# Fitting a nanobody to a PilZ domain-containing protein from Brevibacillus

How does a binder grip a surface that water already suits? This site on a PilZ domain-containing protein from Brevibacillus is rich in arginines and other polar residues, spread over strands, helices and loops. Covering such groups strips away their water, a cost that new interactions must repay.

Target sequence: MDVRYLERIAEDIATRATSIVLNNQTVPIRNISRNGAAVTVRTESVKGITRVSSLRLYDEAGGLIAERQADVPVSEGQRLEFRFNFVIREGVR

Starting nanobody: EVQLVESGGGLVQAGGSLRLSCAASGFTFSSTDFDWYRQAPGKQRVVVASIDSDGSTDYSNSVKGRFTISRDNAKNTVYLQMNSLKPEDTAVYYCAALVKIRRRVSDEYWGQGTQVTVSS

Structure prediction before any mutation:
Amino acid sequence: MDVRYLERIAEDIATRATSIVLNNQTVPIRNISRNGAAVTVRTESVKGITRVSSLRLYDEAGGLIAERQADVPVSEGQRLEFRFNFVIREGVR
Amino acid sequence: EVQLVESGGGLVQAGGSLRLSCAASGFTFSSTDFDWYRQAPGKQRVVVASIDSDGSTDYSNSVKGRFTISRDNAKNTVYLQMNSLKPEDTAVYYCAALVKIRRRVSDEYWGQGTQVTVSS
């Protein structure tokens, strides 16, 4: 796929992304940004989380966009950012 | 065309101060959020300071109390005042703009960076 279409897809993902779940807790999104084909989700300060073990990104209809296992220590009151670099592969039959 | 141009880097002794500037053009400055990132050799680029369009600021624990981010909407410029510099602050410093395209969604733009070297 041409890189310019990957960038348009990343823009669509950034537009549709509505909520992020860290571990099992929905965390307020401060900002979602696009840089080329990468999407960065920035959260507000989180309370009660000292380690992020998983994250799930959802769209406006509750569809799962991305899921990642993690092991990231978190300081109290830390704002977090998660970068997603999407790739699309053509199917082979 | 969006442009971000960092300046003010250089060589400074430990305990010294530097003020970085980020001159911005090609977008509405007053509604845009800005971050300063740094990247030390062989390490990932990390955020050190943030300033929202309403003037709210946030800092990483490693620079809190030593660095101050500010903005001047009249000059379309973001600043990073770096005091009590340490050798571990040595890095290329990048200005990033989060230019809003809709509510909560931005395009991310980066400057080319300015080198800060802190000698012991």

Numbering is sequential along each chain, without an antibody scheme. At the start, the binder's CDR3 loop makes backbone hydrogen bonds to target Ile32 and Arg34, while binder Asp52, Asp107 and Glu108 form salt bridges with target arginines. All structures and effects here are computed, not measured in experiments.

Variant 1. With R102Q and D107W, the binder's predicted hold on the target loosens sharply. Binder Arg102 originally rests against target Thr15, and Asp107 pairs with target Arg34, but the variant has no reliable binding position. Trading an acid for a bulky ring beside an arginine plausibly contributes.

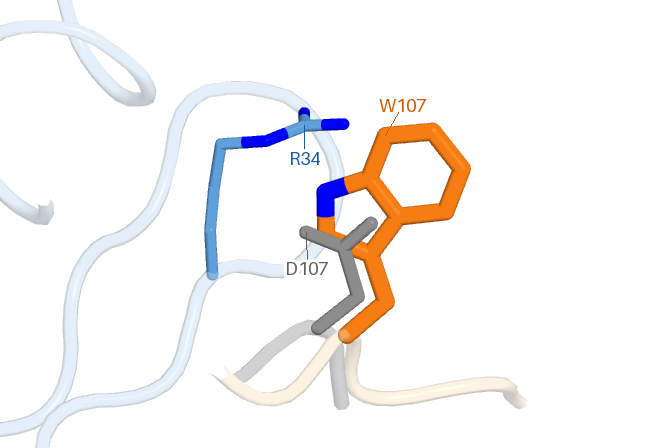
D107W near target Arg34, with the old side chain gray, the new one orange and the target blue. Only one of the repeated predictions is pictured each time, with dashes for its possible hydrogen bonds; a bond that most other predictions lack is treated as absent in the text.

Variant 2. The D52E and D107E substitutions boost predicted affinity. Each keeps its charge and grows by one methylene. In CDR2, Glu52 now bridges target Arg79 as well as Arg30, while in CDR3, Glu107 keeps the salt bridge to target Arg34 and also lies against it. Extra reach at either position may explain the gain. This becomes the current lead.

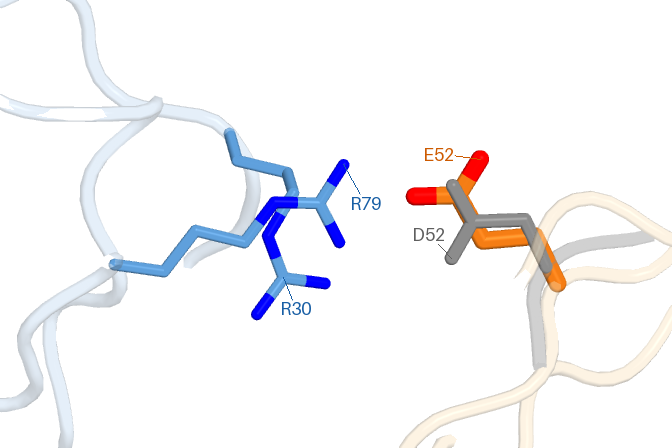
D52E with target Arg30 and Arg79.

Variant 3. The L98N and E108D changes badly hurt modelled binding. In the lead's CDR3, Leu98 leans on target Arg42, while Glu108 pairs with target Arg42 and Arg83 and hydrogen-bonds along Ser33 to Asn35. No dependable complex emerges, perhaps because a polar amide and a shorter acid both disturb the fit around Arg42.

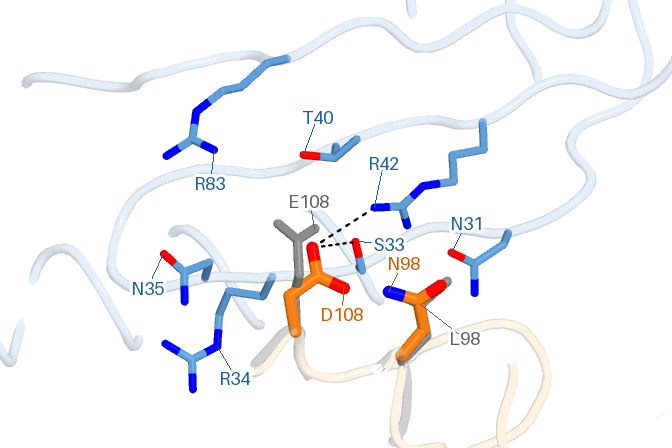
L98N and E108D near target Ser33, Arg42 and Arg83.

Variant 4. With I101G and E107Q, the computed hold loosens. Binder Ile101 only grazes target Glu11, and glycine makes no lasting contact. Gln107 reduces the salt bridge with target Arg34 to a hydrogen bond, and other salt bridges rearrange. Either the lost charge or a floppier CDR3 could be responsible.

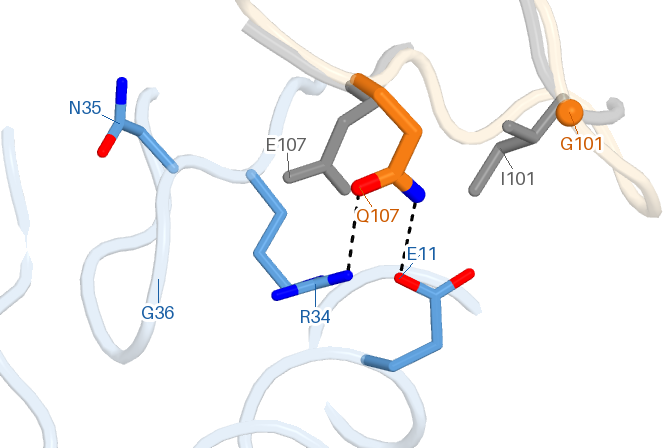
I101G and E107Q with target Glu11 and Arg34.

Variant 5. The L98T and R104K substitutions severely compromise predicted affinity. The lead sets Leu98 against target Arg42 and bonds the Arg104 backbone to target Ile32, whereas the variant cannot be placed with confidence. Lysine preserves the charge, so side-chain shape or hydrogen bonding at either position is a likelier cause.

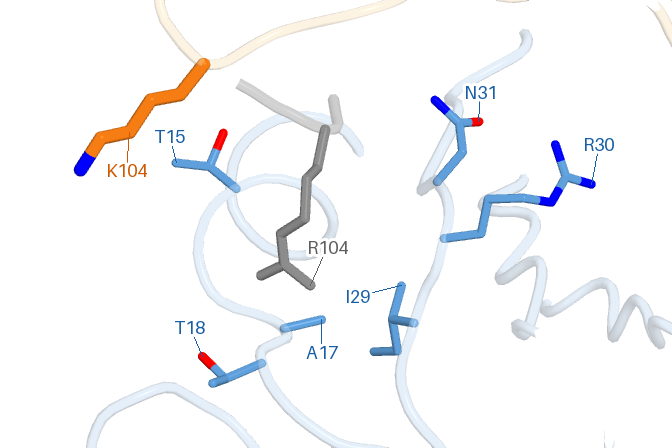
R104K laid onto the earlier design's pose, near target Thr15, Ala17 and Asn31.

Variant 6. The R102G and R104E changes are predicted to hurt binding greatly. In the lead, Arg102 pairs with target Glu11 and hydrogen-bonds to Thr15, while Arg104 holds the target strand through its backbone. The variant finds no convincing position, possibly because it removes one positive charge and reverses another.

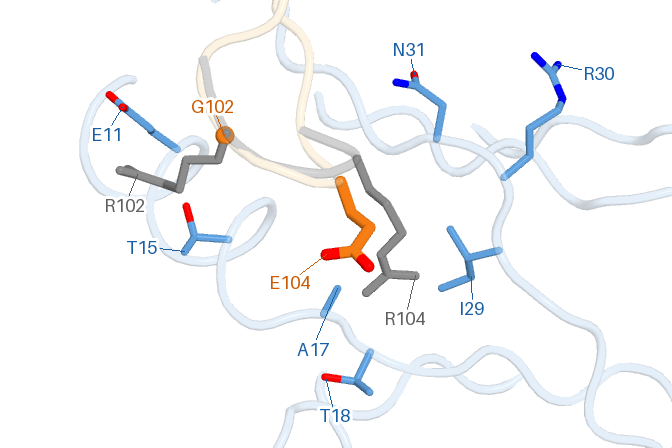
R102G and R104E laid onto the earlier design's pose, near target Glu11, Thr15 and Ala17.

Variant 7. With R102T and E108H, the modelled hold becomes far weaker. Threonine cannot replace the salt bridge to target Glu11, nor histidine those to target Arg42 and Arg83. The complex is too uncertain to read, but losing charge pairs at two points on CDR3 is a reasonable explanation.

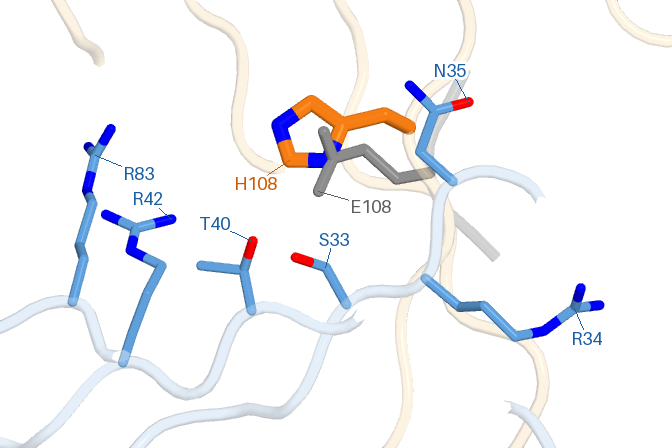
E108H near target Ser33, Arg42 and Arg83.

Variant 8. The L98T and R104N substitutions sharply reduce expected affinity. Without a trustworthy structure, the fate of their contacts with target Arg42 and Ile32 is unknown. Sharing L98T with variant 5 casts suspicion on the shorter threonine, but both variants also lose binder Arg104.

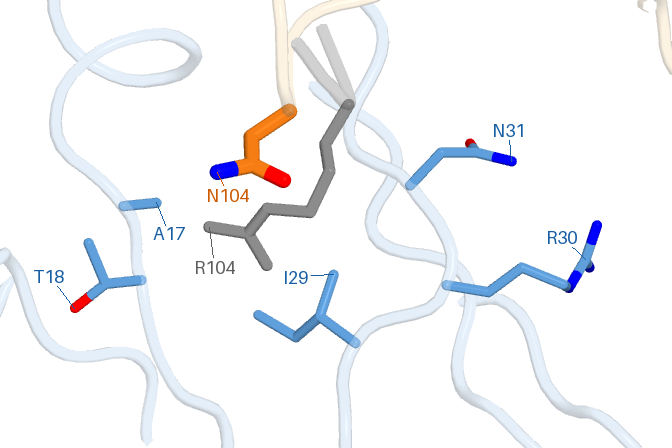
R104N near target Ala17, Thr18 and Asn31.

Variant 9. The S31I and S106Q changes help predicted binding. Binder position 31, in CDR1, makes no stable contact before or after. Gln106 trades serine's hydrogen bond to target Asn31 for packing against Asn31 and Ser33, and keeps its backbone bonds. Elsewhere, binder Asp35 engages target Arg83, Tyr37 switches to that same arginine, and Val47 meets target Leu80. The gain may reflect this wider resettling, and both substitutions enter the current lead.

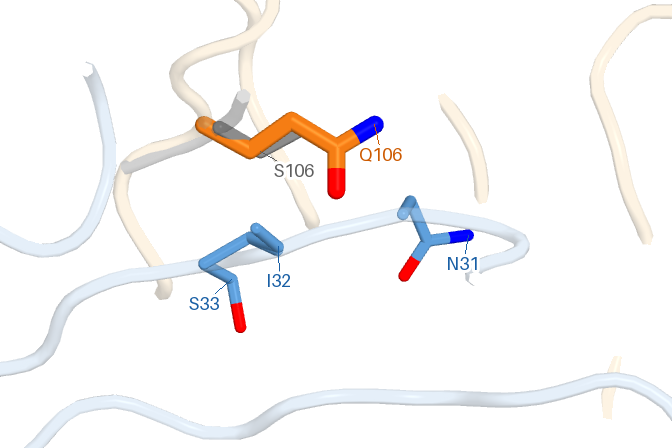
S106Q with target Asn31, Ile32 and Ser33.

Variant 10. With L98I and E108F, the predicted hold loosens drastically. Both original side chains touch target Arg42, and the variant yields no credible arrangement. Phenylalanine cannot supply the salt bridge, although isoleucine's different branching may also matter.

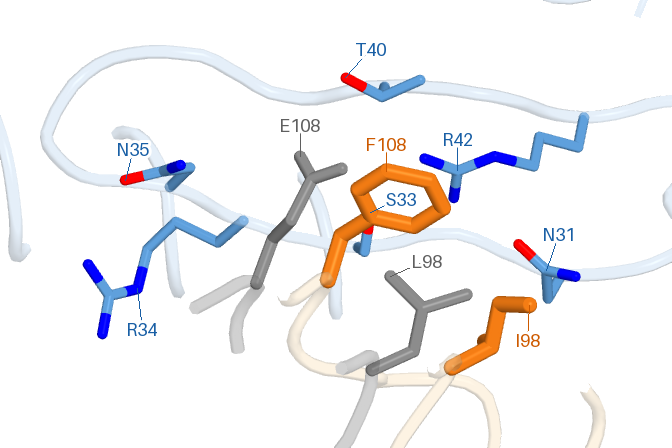
L98I and E108F near target Ser33, Asn35 and Arg42.

Variant 11. The S50W and Y59S substitutions in CDR2 heavily compromise computed affinity. Ser50 only brushes target Leu80 and Arg83, whereas tryptophan presses on target Arg79. Position 59 loses its backbone hydrogen bond to target Gln78. Binder Asp35 and Tyr37 let go of target Arg83, leaving Asp35 near the like-charged target Glu81. The large ring may push this face out of register.

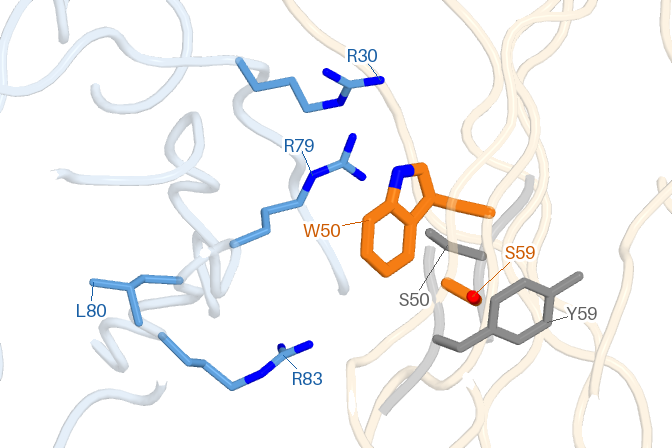
S50W and Y59S with target Arg79, Leu80 and Arg83.

Variant 12. The R102G and R104Y changes seriously hurt modelled binding. In the current lead, Arg102 engages target Glu11 and Thr15, and Arg104 hydrogen-bonds to the backbone of target Thr15 and Ala17. The variant's position is unresolved, and neither replacement seems likely to reproduce arginine's array of hydrogen-bond donors.

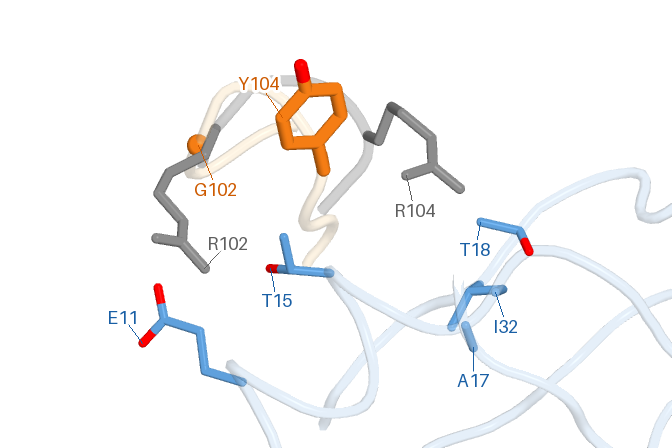
R102G and R104Y near target Glu11, Thr15 and Ala17.

Variant 13. With E52D and E107Q, the expected hold weakens greatly. The binder acid bridging target Arg30 and Arg79 is shortened, and the one pairing with target Arg34 is neutralized. No reliable complex results. E107Q also appears in the weaker variant 4, suggesting that this charge matters.

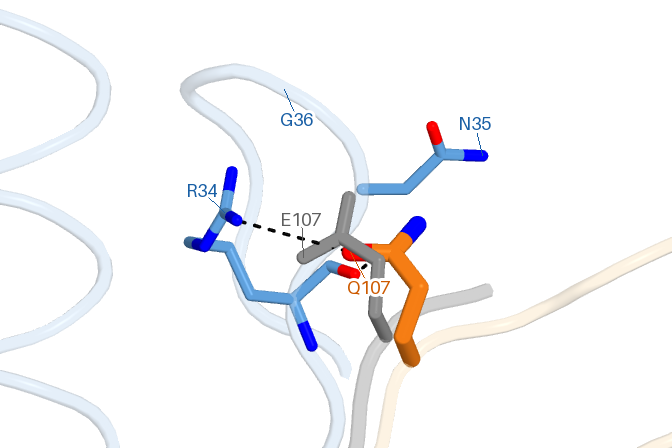
E107Q near target Arg34, Asn35 and Gly36.

Variant 14. The V105L and E108D substitutions cut predicted affinity steeply. Binder Val105 sits against target Ala14, but leucine contacts Glu11 instead, and binder Arg102 loses its hydrogen bond to target Thr15. Asp108 keeps the backbone bonds and the salt bridge to target Arg42. This points toward leucine fitting poorly against the helix, though E108D also features in variant 3 and cannot be cleared.

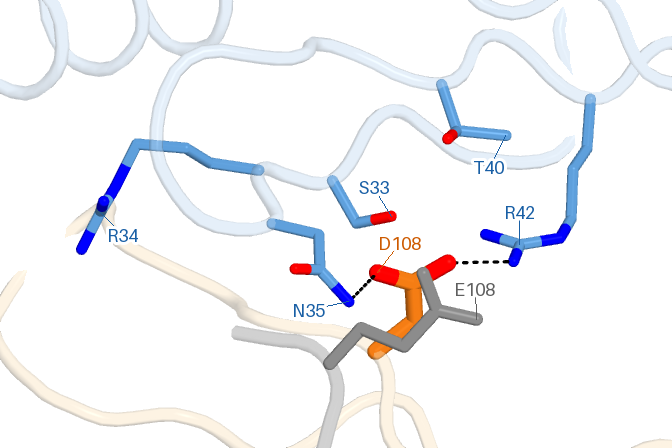
E108D with target Arg34, Asn35 and Arg42.

Variant 15. The Y59Q and K100P changes help computed binding. Their own contacts do not explain why: binder position 59 keeps its backbone bond to target Gln78, and position 100 still has no persistent contact. Binder Glu108, however, gains a hydrogen bond to target Ser33 and packing against Asn35, so proline may steady CDR3. Both substitutions join the current lead.

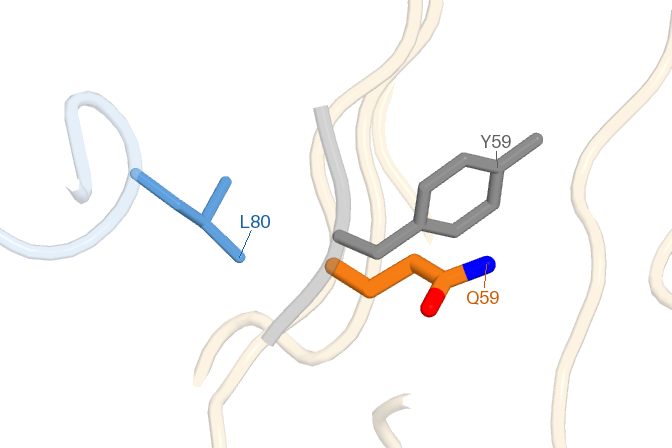
Y59Q near target Leu80.

Variant 16. With L98Q and R104V, the predicted hold is far looser. The lead's contacts with target Arg42 and Ile32 give way to an uncertain placement. As in variants 5 and 8, either the lost leucine packing or the lost arginine side chain could be responsible.

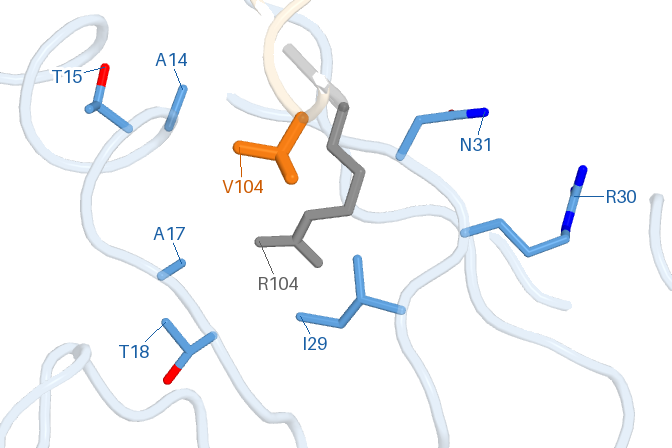
R104V laid onto the earlier design's pose, near target Ala14, Thr15 and Ala17.

Variant 17. The E52D and Q106S substitutions leave predicted affinity about the same. Binder Asp52 loses the salt bridges to target Arg30 and Arg79, and Arg102 loses the one to target Glu11. Ser106 regains its hydrogen bond to target Asn31 and keeps the backbone pairing. The contacts do not explain such a small effect, which cautions against crediting Glu52 or Gln106 alone for earlier gains. The current lead stands.

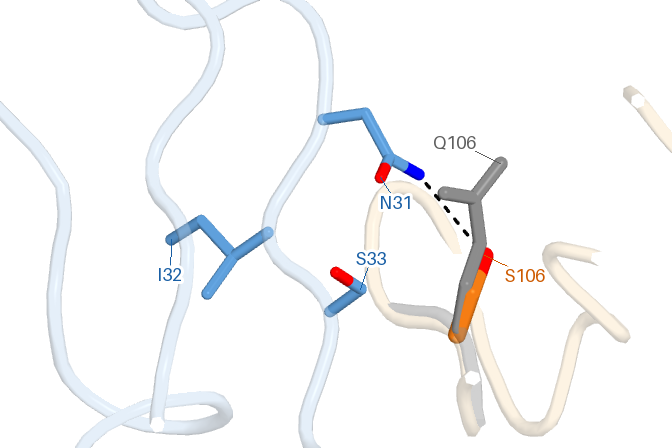
Q106S with target Asn31, Ile32 and Ser33.

The best design overall is variant 15, which carries S31I, D52E, Y59Q, K100P, S106Q and D107E and is predicted to bind far better than the starting nanobody.

Final sequence: EVQLVESGGGLVQAGGSLRLSCAASGFTFSITDFDWYRQAPGKQRVVVASIESDGSTDQSNSVKGRFTISRDNAKNTVYLQMNSLKPEDTAVYYCAALVPIRRRVQEEYWGQGTQVTVSS

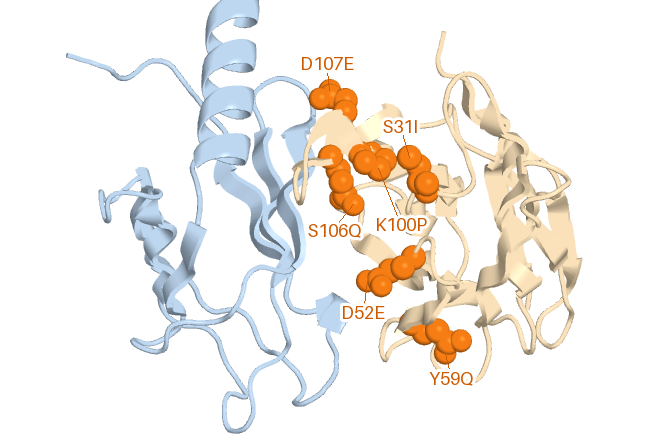
The final complex, with the target pale blue, the binder pale orange and side chains that differ from the start as orange spheres.

For this target, the predictions favor a CDR3 whose backbone, at positions 104, 106 and 108, pairs with the target strand from Ile32 to Asn35. Around it they favor Leu98 against target Arg42, Arg102 facing target Glu11 and Thr15, arginine at 104, a compact Val105 on target Ala14, Glu107 beside target Arg34, and glutamate at 108. Outside CDR3, binder acids at 35, 52 and 58 meet further target arginines, although aspartate at 52 is tolerated alongside serine at 106.

The predictions disfavor removing the charges at binder positions 102, 107 and 108, replacing Leu98 or Arg104 even conservatively, and adding bulk at 50 or 105. Because every substitution comes with a partner, each single-position preference remains an inference.